Q: What is the target, and where does the binder sit?

A: It is a CMP/dCMP-type deaminase domain-containing protein. A helical minibinder of 79 residues lies against one of its helices and the neighbouring strands and loops. All structures and outcomes here are computed predictions, with no binding measurements behind them.

Q: The target's sequence is: MRYLSGSEEKKALEYLTKVTQIALSSTCERSRCGSIIVQNDEIIGSGFNSPPQNKEESRRCSDPKESYHKKVKDTTCCVHAEQRAIIDALRNNSNQLSSSRLYFIRVDEDGIPLHAGKPYCTICSKMALDVGIEEFVLWHEDGICVYDTNEYNTLSFQYSE

The starting binder is: NRRKLRDFKFKLMVIVDRLIAIAEKAGAEEIARKAESLKKQLSKIQDIPEDDPEYEEELRKAEKYVEDLVEELARALNQ

Predicted complex (target, then binder):
Amino acid sequence: MRYLSGSEEKKALEYLTKVTQIALSSTCERSRCGSIIVQNDEIIGSGFNSPPQNKEESRRCSDPKESYHKKVKDTTCCVHAEQRAIIDALRNNSNQLSSSRLYFIRVDEDGIPLHAGKPYCTICSKMALDVGIEEFVLWHEDGICVYDTNEYNTLSFQYSE
Amino acid sequence: NRRKLRDFKFKLMVIVDRLIAIAEKAGAEEIARKAESLKKQLSKIQDIPEDDPEYEEELRKAEKYVEDLVEELARALNQ
């Protein structure tokens, strides 16, 4: 991983402000998120987290998690912003996914961006590896951080705390 | 400190993008153009070293301009 500076940081901030705007469309009750995928200075996919198909009847946030059988994996009802961005890119720009860069932002209830924690989403990073996304960009307290996607996947499986 | 100013700059950029989107949707072309100009101003602040007093001074100028545009847009939406 590496922190951006100079012109790279400047460009990444412009993309992160666009991701923040996308996150405002999220209907997630716990954590509103946005994501974009960029190739050759073009956004080739975008998404925010919400229930499948953006349908409120698919929302399960009020279900008690202990009511699910242990074979039920991924009890989160929302499709992740990263997953949606990948689906969008596959649908509209699939030939531009190889060597692309994914940006992620989470917002508070006022729509203001929050610092990201350590990599933790194994599902998002596995999908990103399979479609050829080369890098993940997170906004940490210390700055804008770029991860190699393979590194992000490894760190996600090693998540602690 | 410098991290707080950098975070503040990013938050101003977010607000300016929101202003552009609202102004464009409302057909307030002059306000949208001013907000685009302010977006460029915020981008140029990044060329100033974060420990230079000018960095904070330029951010405060940009903040004031944001406040003025928010008020201008609010007046335009009430007509």
């Amino acid at each position: 991983m590496r922190y951006l500076s100079g012109s790279e940081e400047k460009k990444a901030l412009e993309y992160l402000t666009k991701v923040t705007q996308i996150a405002l469309s999220s209907t997630c009750e716990r954590s509103r998120c946005g994501s974009i995928i960029v190739q050759n200075d073009e956004i080739i996919g975008s998404g925010f987290n919400s229930p499948p198909q953006n349908k409120e009847e698919s929302r399960r946030c009020s279900d008690p998690k202990e009511s699910y059988h242990k074979k039920v994996k991924d009890t989160t009802c929302c499709v992740h912003a990263e997953q949606r961005a990948i689906i969008d890119a596959l649908r509209n720009n699939s030939n531009q996914l190889s060597s692309s860069r994914l940006y992620f932002i989470r917002v508070d209830e006022d729509g203001i961006p929050l610092h990201a924690g350590k990599p933790y989403c194994t599902i998002c990073s596995k999908m990103a590896l399979d479609v050829g996304i080369e890098e993940f960009v997170l906004w940490h307290e210390d700055g804008i951080c770029v991860y190699d996607t393979n590194e992000y996947n490894t760190l996600s499986f090693q998540y602690s705390e | 400190n410098r991290r707080k100013l950098r975070d503040f700059k990013f938050k101003l950029m977010v607000i300016v993008d929101r202003l552009i989107a609202i102004a464009e949707k409302a057909g307030a072309e002059e306000i949208a153009r001013k907000a685009e100009s302010l977006k460029k101003q915020l981008s140029k602040i990044q060329d100033i070293p974060e420990d230079d007093p000018e960095y904070e001074e330029e951010l405060r100028k940009a903040e004031k301009y944001v406040e003025d545009l928010v008020e201008e847009l609010a007046r335009a939406l009430n007509q």

What happens when binder Arg6 goes to Lys, Ala21 to Pro and Lys39 to Met?

A: Arg6 grazes target Glu9 and Asp142, while the other two make no lasting contact. The variant is predicted to bind much more tightly and becomes the best design so far. Lys6 forms a salt bridge with target Glu9, Pro21 brushes Gln21, and Met39 stays clear. The charge pair plausibly helps, though no replacement is tested alone.

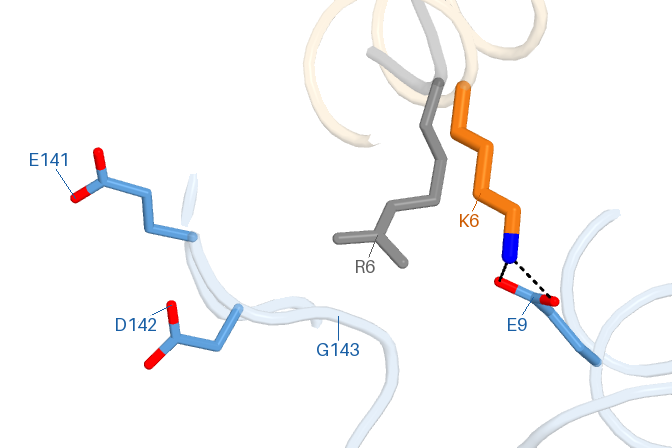
Arg6 to Lys near target Glu9 and Asp142, with the old side chain gray, the new one orange and target residues blue. These views use one predicted model apiece and draw its polar contacts as dashes; the text goes by what most predictions agree on, which may be fewer bonds.

Q: What about Ile15 to Leu with Ser43 to Asp?

A: Ile15 lightly touches target Ile112, and Ser43 skims Lys10 and Glu14. The modelled interaction gets much weaker, so both are dropped. Neither new residue holds a contact, and binder Asp47 loses its salt bridge to target Lys10, which may explain part of the decline.

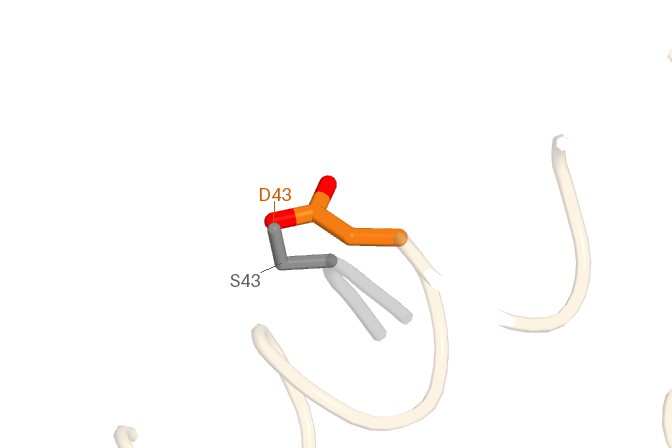
Ser43 to Asp, with the old binder laid onto the new pose and no target residue close enough to draw.

Q: And Asp7 to Leu with Asp47 to Gln?

A: Asp7 hydrogen-bonds to target His115 and rests against Trp139, while Asp47 pairs with Lys10. The change is expected to reduce affinity sharply and is not kept. The binder has no reliable placement, perhaps because Leu cannot make that hydrogen bond and Gln lacks the charge.

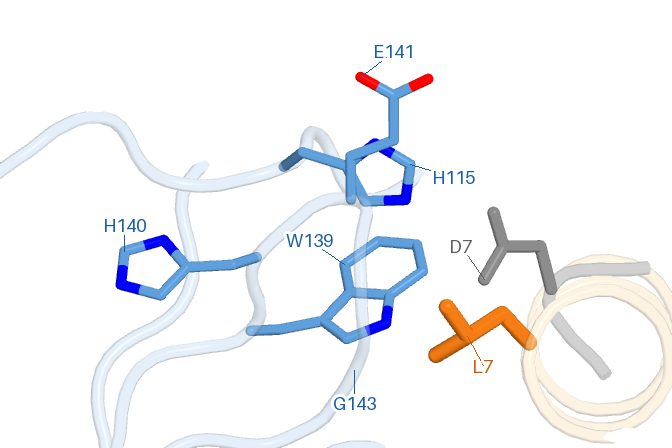
Asp7 to Leu near target His115 and Trp139.

Q: What follows from Phe10 to Val and Arg18 to Leu?

A: Phe10 nestles among target Leu13, Leu16, Thr17, Ile105, Pro113 and Trp139. Arg18 lies against Leu24 and hydrogen-bonds to the backbone of Asp110 and Gly111. Predicted binding is far weaker, and both are discarded. The pose is uncertain, but Val probably underfills the pocket, and Leu's side chain cannot donate hydrogen bonds.

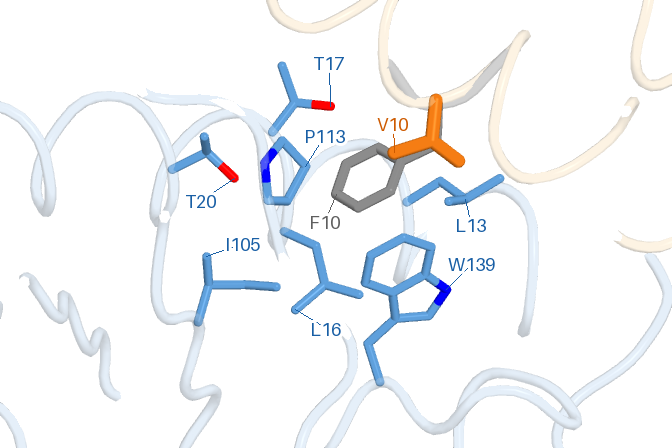
Phe10 to Val, laid onto the earlier pose, among target Leu13, Ile105, Pro113 and Trp139.

Q: How do Gln46 to Leu and Asp47 to Val fare?

A: Both original residues meet target Lys10, Asp47 through its salt bridge. This variant is predicted to bind much more weakly and is set aside. No dependable arrangement emerges; greasy side chains are probably poor partners for that charged lysine.

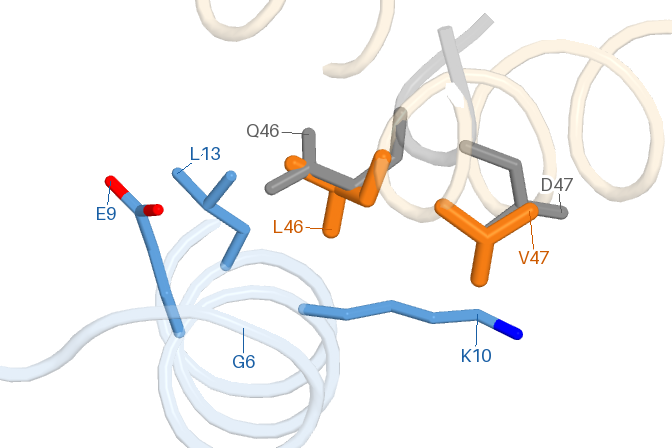
Gln46 to Leu and Asp47 to Val near target Glu9 and Lys10.

Q: What about Arg3 to Lys with Phe10 to Ile?

A: Arg3 leans on target Asp142, and Phe10 occupies the hydrophobic pocket. The modelled interaction gets far weaker, so neither stays. The binder's position is again unclear. Ile may be unable to cover the surface that a flat aromatic ring does.

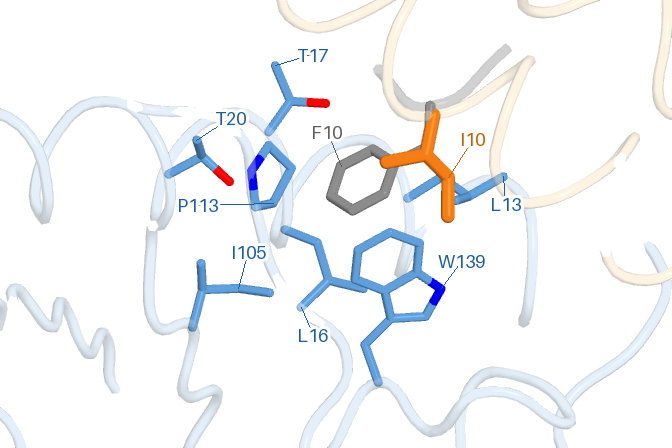
Phe10 to Ile among target Leu13, Ile105, Pro113 and Trp139.

Q: And Lys11 to Tyr with Pro21 to Ser?

A: Lys11 lies along target Ile112 and Pro113, and Pro21 just reaches Gln21. The pair is expected to enhance affinity, giving a new best design so far. Tyr11 keeps those contacts and adds Trp139, while Ser21 hydrogen-bonds to target Gln21. Either could contribute, as could removing proline from a helix.

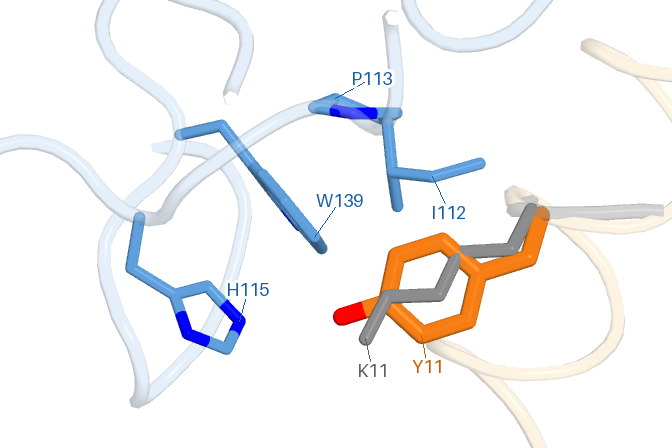
Lys11 to Tyr beside target Ile112, Pro113 and Trp139.

Q: What do Arg3 to Asn and Asn78 to Ser do?

A: Arg3 rests against target Asp142; Asn78 has no regular partner on the target. Predicted binding is about the same, and neither is adopted. Asn3 only grazes Glu141 and Asp142, and Ser78 stays clear, suggesting that arginine is dispensable here.

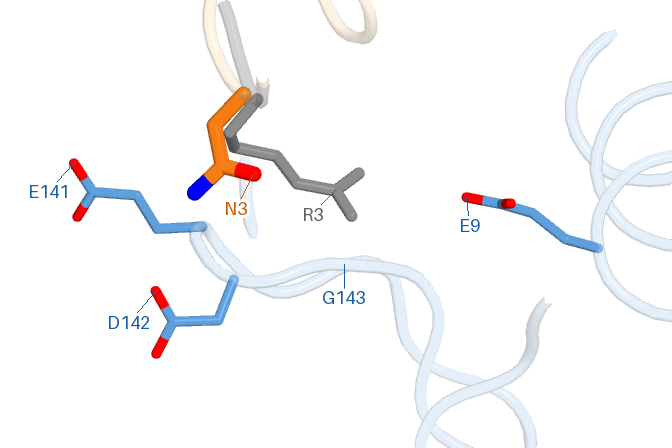
Arg3 to Asn near target Glu141 and Asp142.

Q: What about Lys9 to Val and Tyr11 to Val?

A: Lys9 brushes target Leu13, and Tyr11 covers Ile112, Pro113 and Trp139. The modelled interaction is essentially unchanged, so the best design so far stands. Val9 loses touch and Val11 keeps only Ile112. Binder Ser43 gains hydrogen bonding to target Lys10, while Gln46 loses its bond to Glu9. The ring at 11 seems optional, unless that shift compensates.

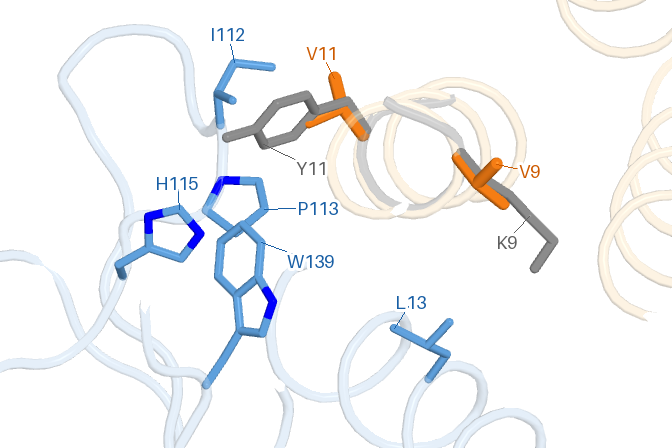
Tyr11 to Val and Lys9 to Val near target Leu13, Ile112 and Trp139.

Q: How about Lys6 to Tyr, Val14 to Ile and Asp17 to Tyr?

A: Lys6 pairs with target Glu9, Val14 sits against Thr20 and Pro113, and Asp17 meets Thr17. Expected affinity falls steeply, and all are dropped. Tyr6 trades the salt bridge for a hydrogen bond, Ile14 adds target Thr17, and Tyr17 reaches Lys18 and Gln21. However, binder Phe10 loses Ile105, Arg18 loses Asp110 and Gln46 loses Glu9, so the extra bulk may unseat the helix.

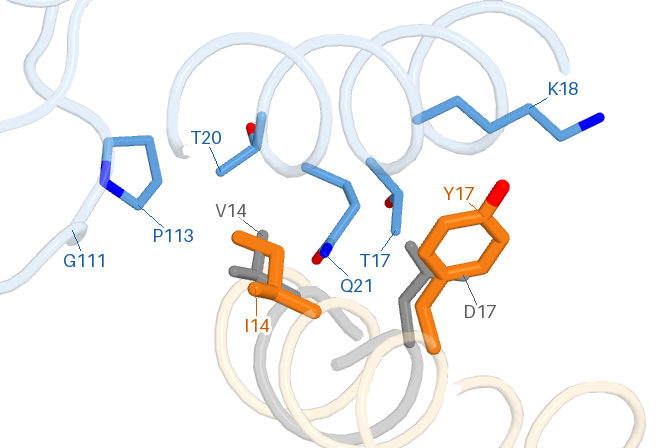
Val14 to Ile and Asp17 to Tyr near target Thr17, Thr20 and Gln21.

Q: And Lys6 to Asn with Gln46 to Glu?

A: Lys6 forms its salt bridge with target Glu9; Gln46 hydrogen-bonds to the same glutamate and touches Lys10. The variant is predicted to bind more weakly and is not kept. Asn6 loses contact, while Glu46 still touches Lys10 but brings negative charge near Glu9, probably replacing attraction with repulsion.

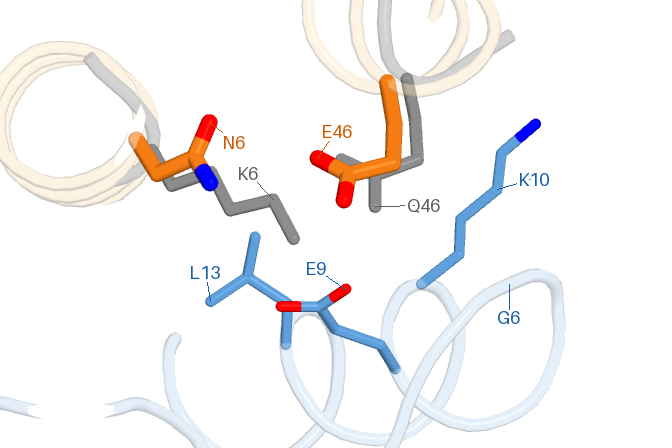
Gln46 to Glu and Lys6 to Asn near target Glu9 and Lys10.

Q: What comes of Tyr11 to Phe, Arg18 to Ser and Asp47 to Tyr?

A: Tyr11 spans target Ile112, Pro113 and Trp139, Arg18 holds Leu24 and the loop backbone, and Asp47 pairs with Lys10. The modelled interaction gets much weaker, and none is retained. Phe11 keeps only Ile112, Ser18 bonds to Gln21 instead, and Tyr47 touches Lys10 without a charge pair. Since Val11 is tolerated with similarly reduced contact, positions 18 and 47 are likelier causes.

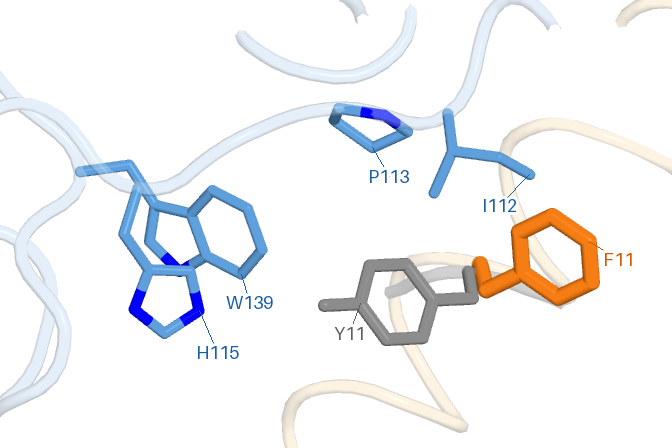
Tyr11 to Phe near target Ile112, Pro113 and Trp139.

Q: What about Arg3 to Lys with Phe10 to Val?

A: Arg3 contacts target Asp142, and Phe10 fills its pocket. These replacements are expected to reduce affinity greatly and are discarded. No trustworthy pose results. Every variant that shrinks Phe10 shares this fate, pointing to the ring, although each carries another replacement.

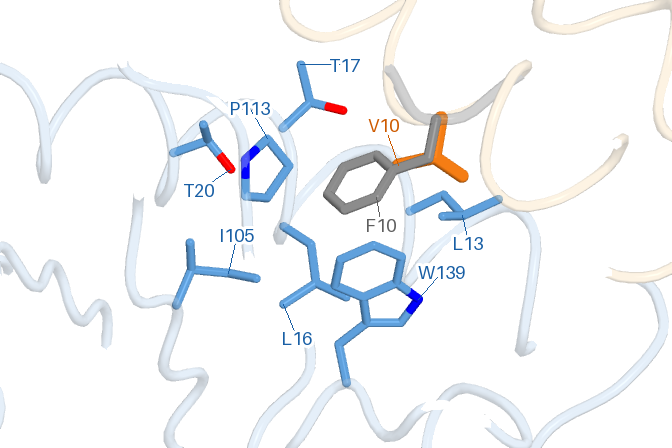
Phe10 to Val, laid onto the earlier pose, near target Leu13, Leu16 and Trp139.

Q: And Arg3 to Lys, Lys6 to Glu and Met13 to Glu?

A: These residues meet target Asp142, Glu9 and Leu13, respectively. Predicted binding is much weaker, so the best design so far remains. Lys3 hydrogen-bonds to the Asp142 backbone, but Glu6 faces Glu9, Glu13 only skims Leu13 and Thr17, and binder Arg18 loses Asp110. Repulsion and poorer hydrophobic packing probably both cost.

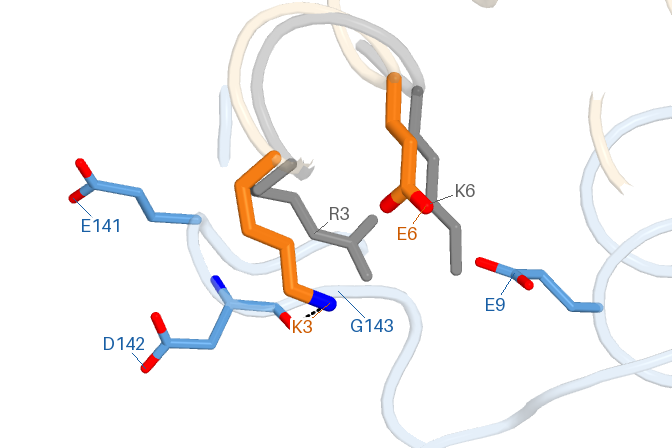
Arg3 to Lys and Lys6 to Glu near target Glu9 and Asp142.

Q: What about Lys6 to Glu, Tyr11 to Phe and Ser43 to Asn?

A: Lys6 pairs with target Glu9, Tyr11 covers Ile112, Pro113 and Trp139, and Ser43 grazes Lys10 and Glu14. The modelled interaction gets far weaker, and these too are dropped. Asn43 hydrogen-bonds to Glu14, but Phe11 retains only Ile112, and binder Arg18 loses its backbone bonds. Glu6 again confronts Glu9, a likely penalty.

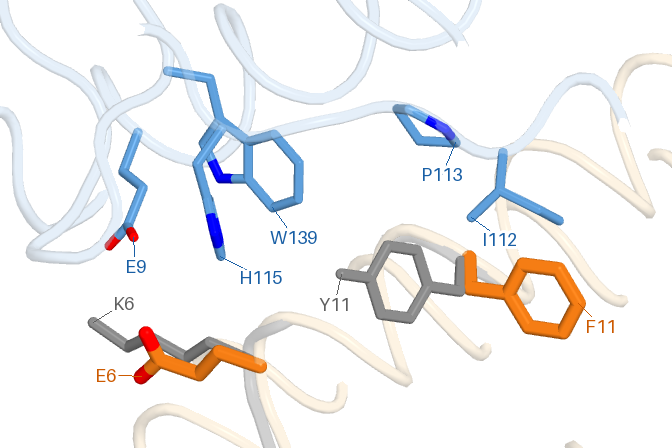
Tyr11 to Phe and Lys6 to Glu near target Glu9, Ile112 and Trp139.

Q: How do Lys9 to His and Lys61 to Arg fare?

A: Lys9 brushes target Leu13; Lys61, on the third helix, has no lasting target contact. The variant is predicted to bind more tightly and is carried forward. Neither new residue engages the target, so their contacts do not explain the gain. Elsewhere, binder Met13 and Ser43 pick up target Glu14, while Gln46 loses its bond to Glu9.

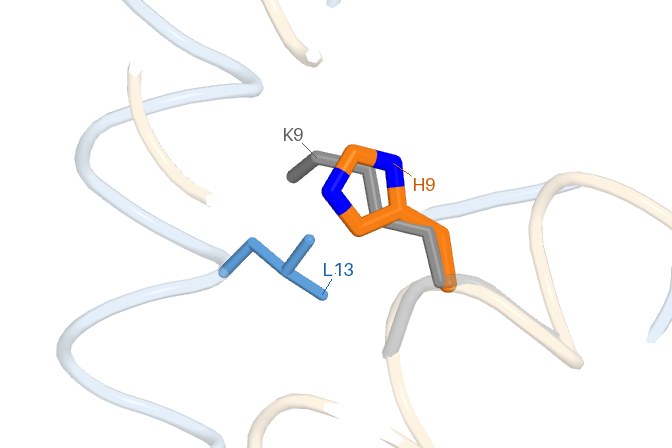
Lys9 to His near target Leu13.

Q: Which design is best overall?

A: That last variant, carrying Lys6, His9, Tyr11, Ser21, Met39 and Arg61. It is predicted to bind much more tightly than the start, with a confidently modelled interface.

Its sequence is: NRRKLKDFHFYLMVIVDRLISIAEKAGAEEIARKAESLMKQLSKIQDIPEDDPEYEEELRRAEKYVEDLVEELARALNQ

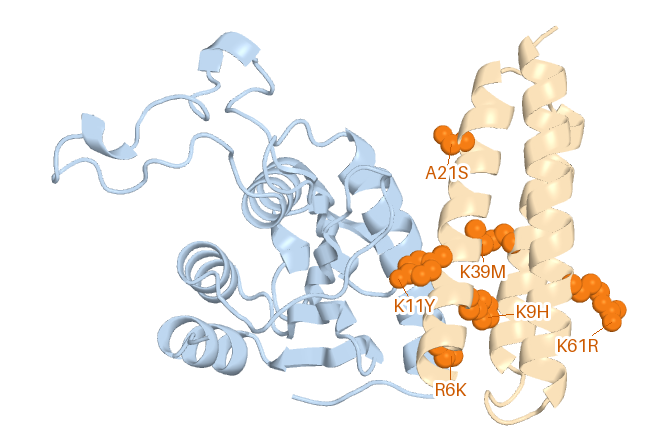
The final complex, with the target pale blue, the binder pale orange and side chains that differ from the start as orange spheres.

Q: What does this target want from a binder?

A: The evidence comes from combined replacements, but the predictions favor an aromatic Phe10 in the pocket around target Leu13, Ile105 and Trp139, flanked by hydrophobic Met13 and compact Val14. Around that core they favor complementary polar partners: Lys6 for target Glu9, Asp7 for His115, Arg18 for the Asp110 and Gly111 backbone, and Asp47 for Lys10. Binder positions 3, 9 and 11 appear more forgiving.

They argue against shrinking Phe10, adding bulk at 14 and 17 together, stripping out those polar partners, or placing acidic side chains at 6 or 46, beside target Glu9.